Researcher: The target is the archaeal large ribosomal subunit protein eL14: MSAIEIGRVCVKTKGREAGKRCVVVDIIDKNFVIASGPKELTGIKRRRVNINHLEPTEEKINIKRNTTDEEIRELLEKEEKKT
The starting nanobody, numbered sequentially, is: QVKLQESGGGLVQPGGSLRLSCASSVPLSNFDDLGWYRQAPGKQRELVAGIRDDGYTDYADSVKGRFTISRDDAKNTVFLQMNSLTTEDTAVYYCNAAKLERGRLVDYWGQGTQVTVSS

Modelled complex:
Amino acid sequence: MSAIEIGRVCVKTKGREAGKRCVVVDIIDKNFVIASGPKELTGIKRRRVNINHLEPTEEKINIKRNTTDEEIRELLEKEEKKT
Amino acid sequence: QVKLQESGGGLVQPGGSLRLSCASSVPLSNFDDLGWYRQAPGKQRELVAGIRDDGYTDYADSVKGRFTISRDDAKNTVFLQMNSLTTEDTAVYYCNAAKLERGRLVDYWGQGTQVTVSS
């Protein structure tokens, strides 16, 4: 089972963005994280997100807390090309 | 300069209610997320309620069903209605606003208002 942690790629499970992918970029507390698609890549704007509305995937990128959306996009595009 | 000012805290008995207000010096539409955090002595600060610029609200599990966040854009004010209070709700409550800038959320904080739930 993959953990919700900084750099974890997740899928939103609730709301109008359900089914879309995002990356955990910071941990607020036991209930909330900050996640970003980024919006230009997956449609999910950087926002506070309830962890119960995220399903973690096996995919994780190596980022620091609060890595910018541009940097995340570059890393995700690089990972996609590897496959 | 963004300023956030909380009010409405105080002492209340268990089972009671309080309504917190947070006045913003700028329009609430300037922010992407608005919310209330709290911090009790010896505990980490936690986000208890959030409201987005599209009106979507969400809550920590411990307050869901008891607390309601709302906003009045005409008054530049965010509210937290707290019902069915217990001693575990005792904390300093902070208003928070977040704005997305250059791929990051930038946070603005109020000074905090004390809520004490005691018999």

Modeller: Every structure and effect on binding here comes from computation rather than experiment.

Researcher: Does D58Q/N96W/L105D in the nanobody improve complementarity with the target?

Modeller: No, predicted binding worsens sharply. CDR2's D58 lies against target F32 and hydrogen-bonds to target N50. In CDR3, N96 hydrogen-bonds to target R48, and L105 rests on target I34 and R46. The variant has no reliable pose to explain the loss, so the starting sequence remains the working design.

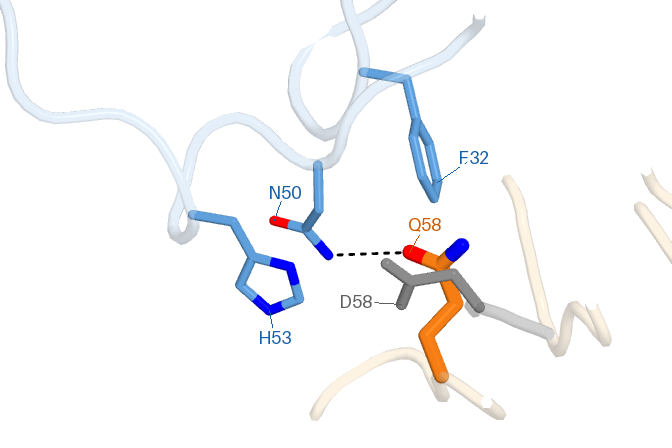
D58Q near target F32, N50 and H53, with the old side chain gray, the new one orange and target residues blue. Here and below, any dashes link polar atoms that lie close in one sampled model; some don't hold up in repeat predictions, and the text doesn't count them.

Researcher: Would R52N/Y59K/N96D bind weaker than the working design, or stronger?

Modeller: Weaker, the prediction says. In CDR2, N52 removes a positive charge near target R16 and R47 but gives up packing against the latter, while position 59 stays peripheral. D96 forms a salt bridge with target R48, yet CDR1's D32 and D33 lose their bonds to target R47, which may outweigh that gain.

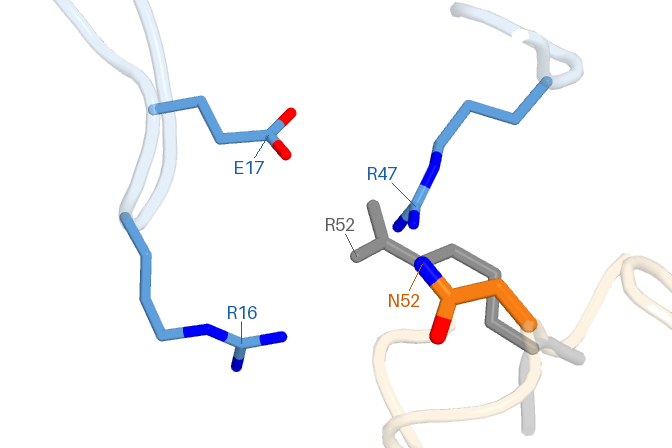
R52N near target R16, E17 and R47.

Researcher: Does L105Q reduce binding?

Modeller: Yes, predicted binding falls. Glutamine still touches target I34 and adds a backbone hydrogen bond with target N66, but leaves target R46. This spot probably prefers a hydrophobic side chain.

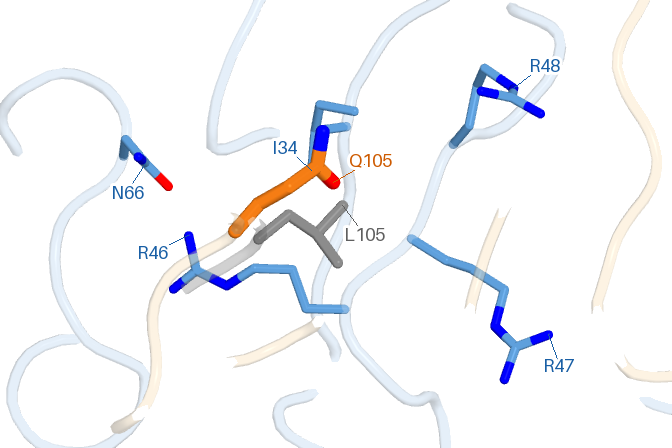
L105Q among target I34, R46, R47, R48 and N66.

Researcher: Is G50A/D54Y/R104I likely to hurt the interaction?

Modeller: Yes, it is expected to hurt badly. In CDR2, G50 grazes target R48 and D54 pairs with target R16, while CDR3's R104 lies on target T68. Tyrosine cannot keep that salt bridge, but no dependable pose emerges and the cause is unresolved.

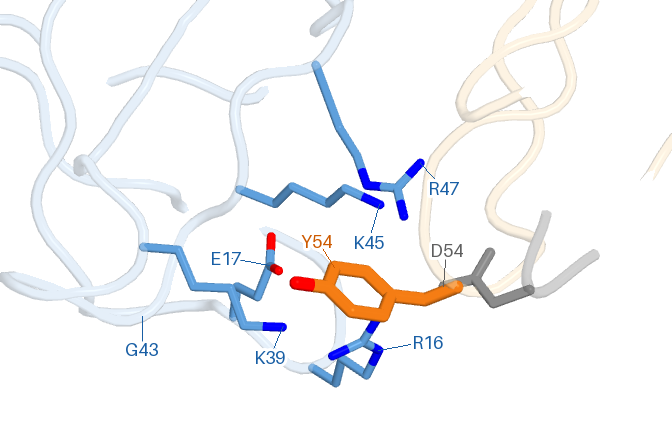
D54Y laid onto the earlier pose, near target R16, K45 and R47.

Researcher: Before I order D33E/G35E/D58S, does it hurt binding?

Modeller: Yes, predicted binding suffers greatly, with no credible pose. In CDR1, D33 forms salt bridges with target R47 and R48, and G35 skims the latter. Larger acids might crowd those arginines, though D58's contacts are also at stake.

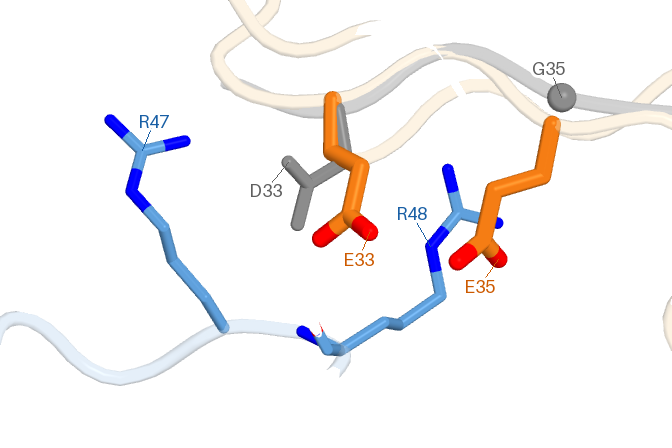
D33E and G35E laid onto the earlier pose, beside target R47 and R48.

Researcher: Would R52Y/Y59P/L100P tighten or loosen the grip?

Modeller: Loosen it greatly, by prediction. R52 lies against target R47, Y59 brushes target F32 and N50, and CDR3's L100 covers target K45 and R46. The prolines could distort the backbone, but the pose is too uncertain to tell.

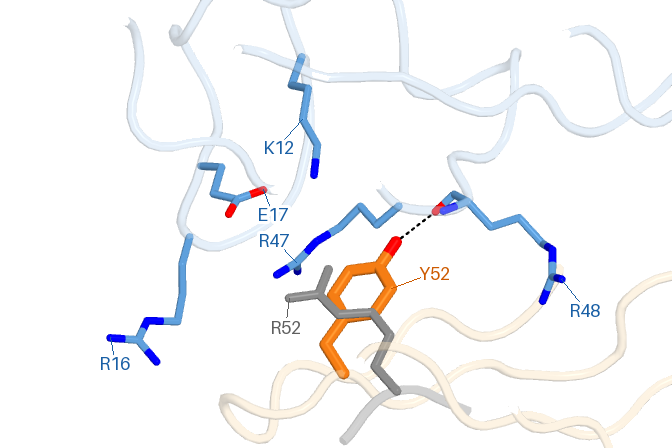
R52Y near target R16, R47 and R48.

Researcher: Does D54H/D58N/Y59F improve complementarity?

Modeller: No, computed binding is far worse, and the nanobody cannot be placed reliably. CDR2 loses the acids facing target R16 and N50, plausibly a poor trade against such a basic surface.

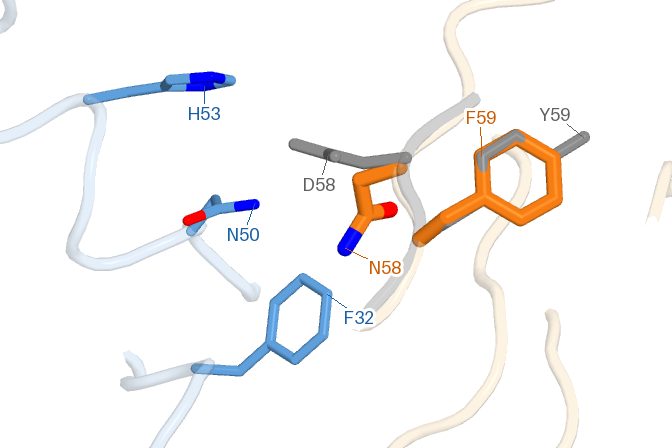
D58N and Y59F laid onto the earlier pose, near target F32, N50 and H53.

Researcher: Would D107F bind weaker or stronger?

Modeller: Stronger, according to the prediction. This CDR3 aspartate makes no lasting contact, whereas phenylalanine reaches target I34. The added hydrophobic packing apparently outweighs D32 and D33 losing their bonds to target R47. This becomes the working design.

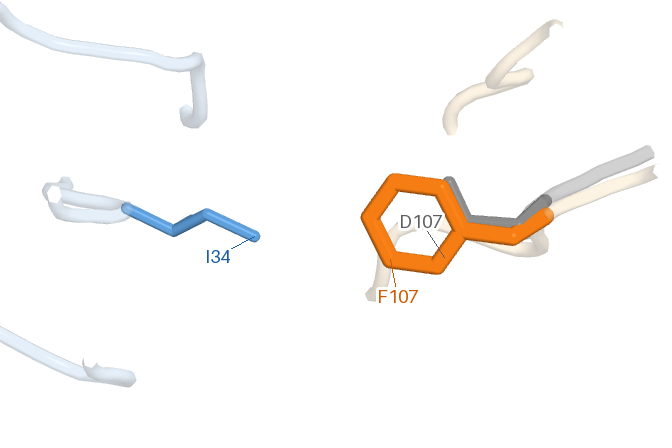
D107F beside target I34.

Researcher: Does D58E reduce binding?

Modeller: Yes, modelled binding drops steeply. Glutamate keeps the charge but leaves target F32 and N50, only grazing target H53, and D33 swaps its salt bridge from target R48 to target R47. Side-chain length seems to matter here.

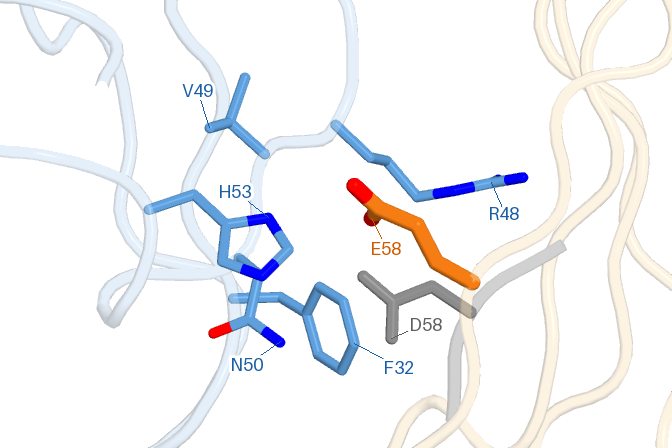
D58E near target F32, N50 and H53.

Researcher: Is Y56L likely to hurt the interaction?

Modeller: No, predicted binding stays about the same. The CDR2 tyrosine only brushes target H53 and leucine makes no lasting contact, so little seems at stake. The working design keeps Y56.

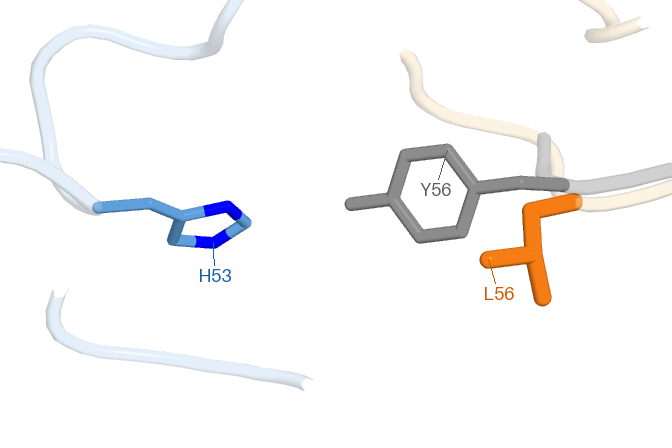
Y56L near target H53.

Researcher: Before D58I/L100W/R104Q goes on the order sheet, does it hurt binding?

Modeller: Yes, severely in the prediction, leaving no trustworthy pose. Isoleucine cannot make D58's side-chain hydrogen bond to target N50. L100's packing on target K45 and R46 and R104's contacts with target N66 and T68 are also exposed to change, so blame cannot be assigned.

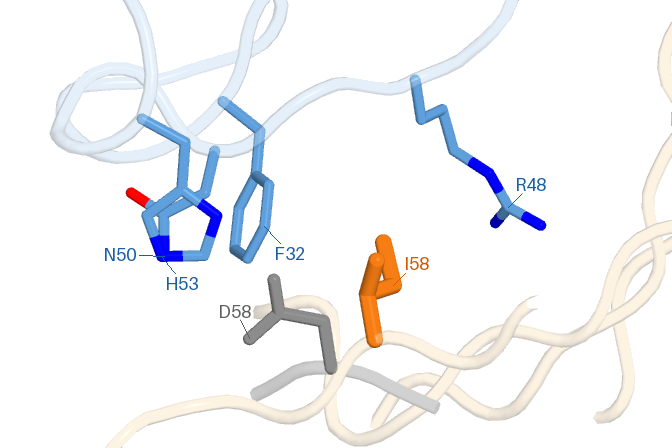
D58I near target F32, R48, N50 and H53.

Researcher: Would D32E tighten or loosen the grip?

Modeller: It is predicted to loosen it greatly. The salt bridge to target K45 survives, but L100 slips off that lysine, D58 stops packing against target N50, and G103 loses its backbone hydrogen bond with target D69. The longer acid may keep its partner by displacing neighbouring loops.

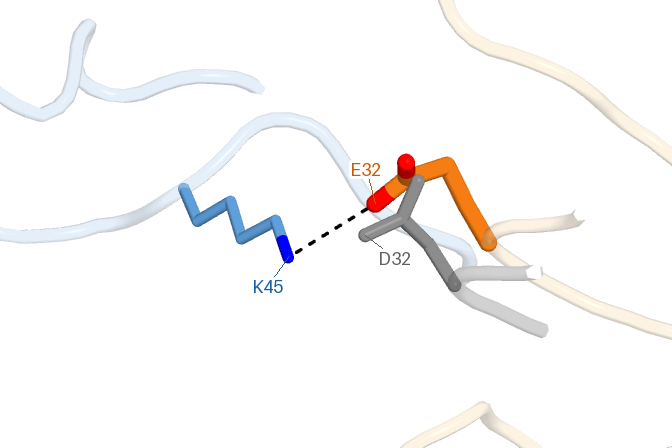
D32E beside target K45.

Researcher: Does D33Y improve complementarity?

Modeller: No, predicted binding worsens greatly, and no convincing pose remains. Tyrosine removes the salt bridge to target R48, and its ring may be too bulky here.

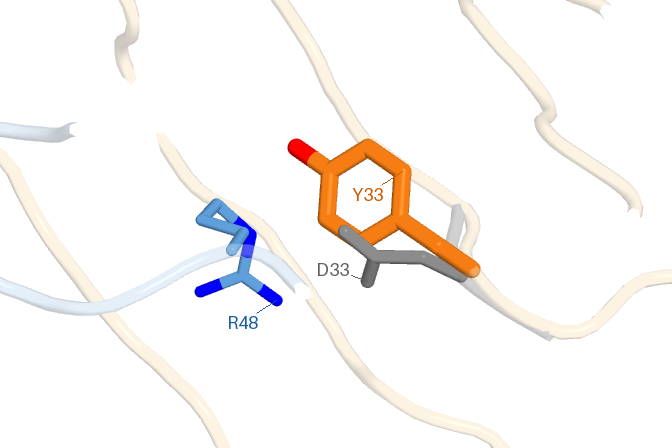
D33Y laid onto the earlier pose, beside target R48.

Researcher: Would I51Y/R52I/D58N bind weaker or stronger?

Modeller: Weaker, as modelled. In CDR2, position 51 loses its faint touch on target R48, I52 moves from target R47 to target F32 and R48, and N58 preserves the hydrogen bond to target N50. Elsewhere, D53 loses its salt bridge to target K45 and G103 its bond to target D69, possibly costing more than the new contacts supply.

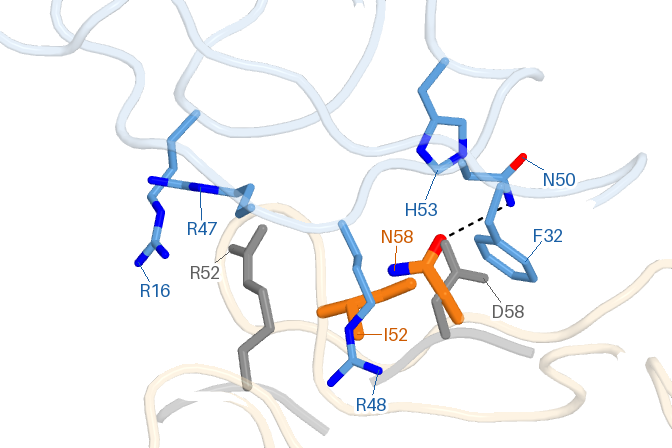
D58N and R52I near target F32, R47, R48 and N50.

Researcher: Does R102F reduce binding?

Modeller: No, predicted binding holds. Either side chain at this CDR3 position merely skims target T68, so the working design keeps R102.

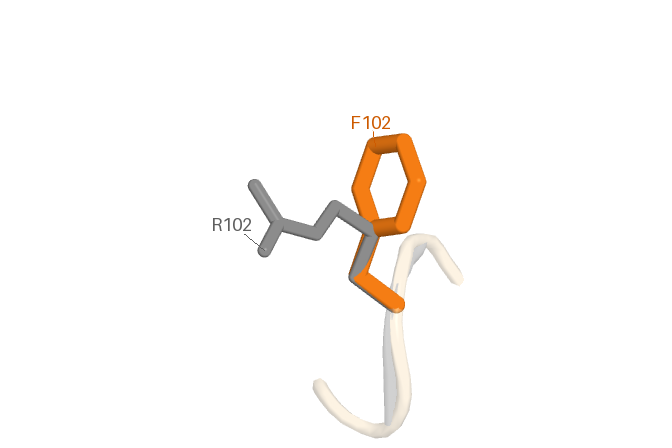
R102F, with no target residue close enough to draw.

Researcher: Is R52E likely to hurt the interaction?

Modeller: Yes, it is expected to. Glutamate turns the repulsion from target R16 and R47 into salt bridges, but framework L47 comes off target R48 and L100 off target K45. Matching the charge seems insufficient when packing elsewhere suffers.

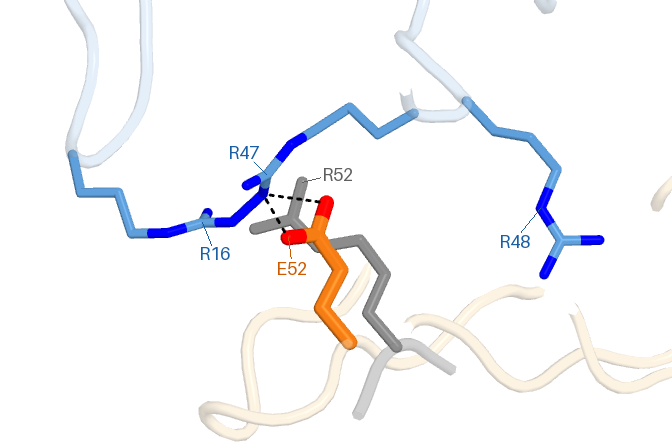
R52E near target R16, R47 and R48.

Researcher: Before I order G50D/R52D/R104L, does it hurt binding?

Modeller: No, it is predicted to help, and becomes the working design. D50 forms a salt bridge with target R48, as D33 loses its own, and D52 pairs with target R47. L104 rests on target N66 and T68, giving up arginine's hydrogen bond to the former. Short acids plausibly suit these arginines, though no replacement earns the credit alone.

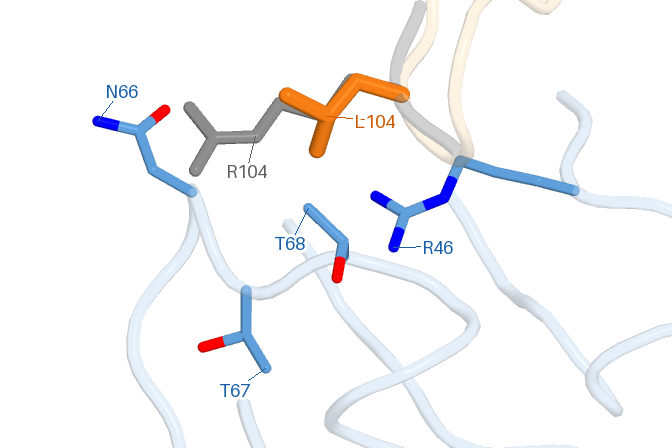
R104L near target R46, N66, T67 and T68.

Researcher: Would D33Q/L100E/V106P tighten or loosen the grip?

Modeller: Tighten it, by prediction, so all three join the working design. D33 now only grazes target R47 and R48, whereas Q33 lies against both and hydrogen-bonds to the latter's backbone. E100 keeps contact with target K45 but leaves target R46 and sits near the like-charged target D69. CDR3's position 106 has no lasting contact either way. Q33 looks helpful, but its effect is not isolated.

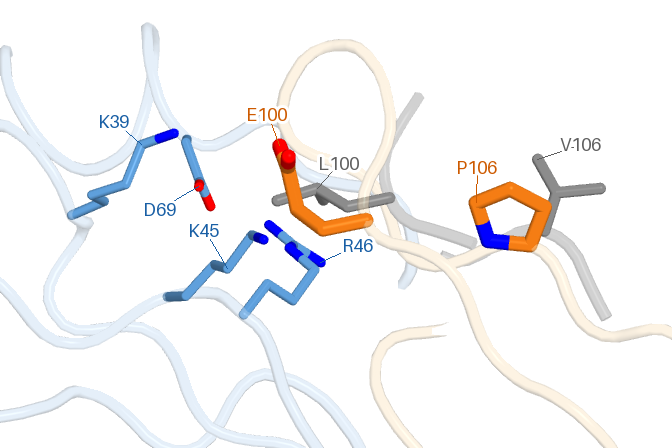
L100E and V106P near target K39, K45, R46 and D69.

Researcher: Does Q33D/D52E/A98L improve complementarity?

Modeller: No, predicted binding is much worse. CDR3's L98 packs against target R48, which alanine only grazes, and E52 keeps the salt bridge to target R47. However, position 33 gives up its packing and hydrogen bond, and G103 loses its backbone bonds to target R46 and D69. Those losses may dominate, and the working design stands.

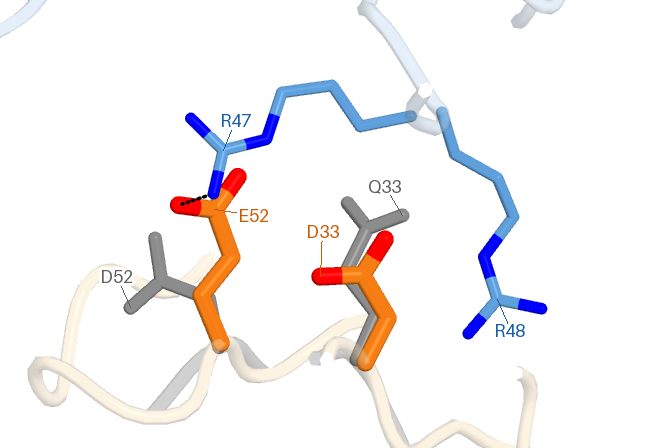
Q33D and D52E beside target R47 and R48.

Researcher: Which design is best overall?

Modeller: The one carrying D33Q/G50D/R52D/L100E/R104L/V106P/D107F, with a confidently modelled interface and predicted binding far better than the start: QVKLQESGGGLVQPGGSLRLSCASSVPLSNFDQLGWYRQAPGKQRELVADIDDDGYTDYADSVKGRFTISRDDAKNTVFLQMNSLTTEDTAVYYCNAAKEERGLLPFYWGQGTQVTVSS

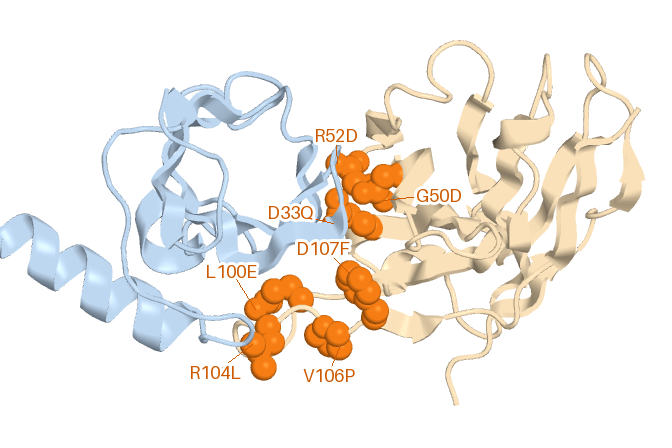
The final complex, with the target pale blue, the nanobody pale orange and side chains that differ from the start as orange spheres.

Researcher: What does this target want from a binder?

Modeller: The predictions favor short acids facing its basic surface: D32 at target K45, D50 at target R48, D52 at target R47 and D54 at target R16. They also favor D58 against target F32, N50 and H53. Polar Q33 and N96 hydrogen-bond to target R48, while framework L47 and D61 hold target D29 and N31.

In CDR3, the favored design has hydrophobic L105 and F107 over target I34, L104 against target N66 and T68, and G103 making backbone bonds to target R46 and D69. Binder positions 56 and 102 look tolerant.

The predictions argue against glutamate at binder positions 32, 52 and 58, tyrosine at 33 and polar side chains at 105. A new salt bridge appears to pay only when the surrounding fit holds.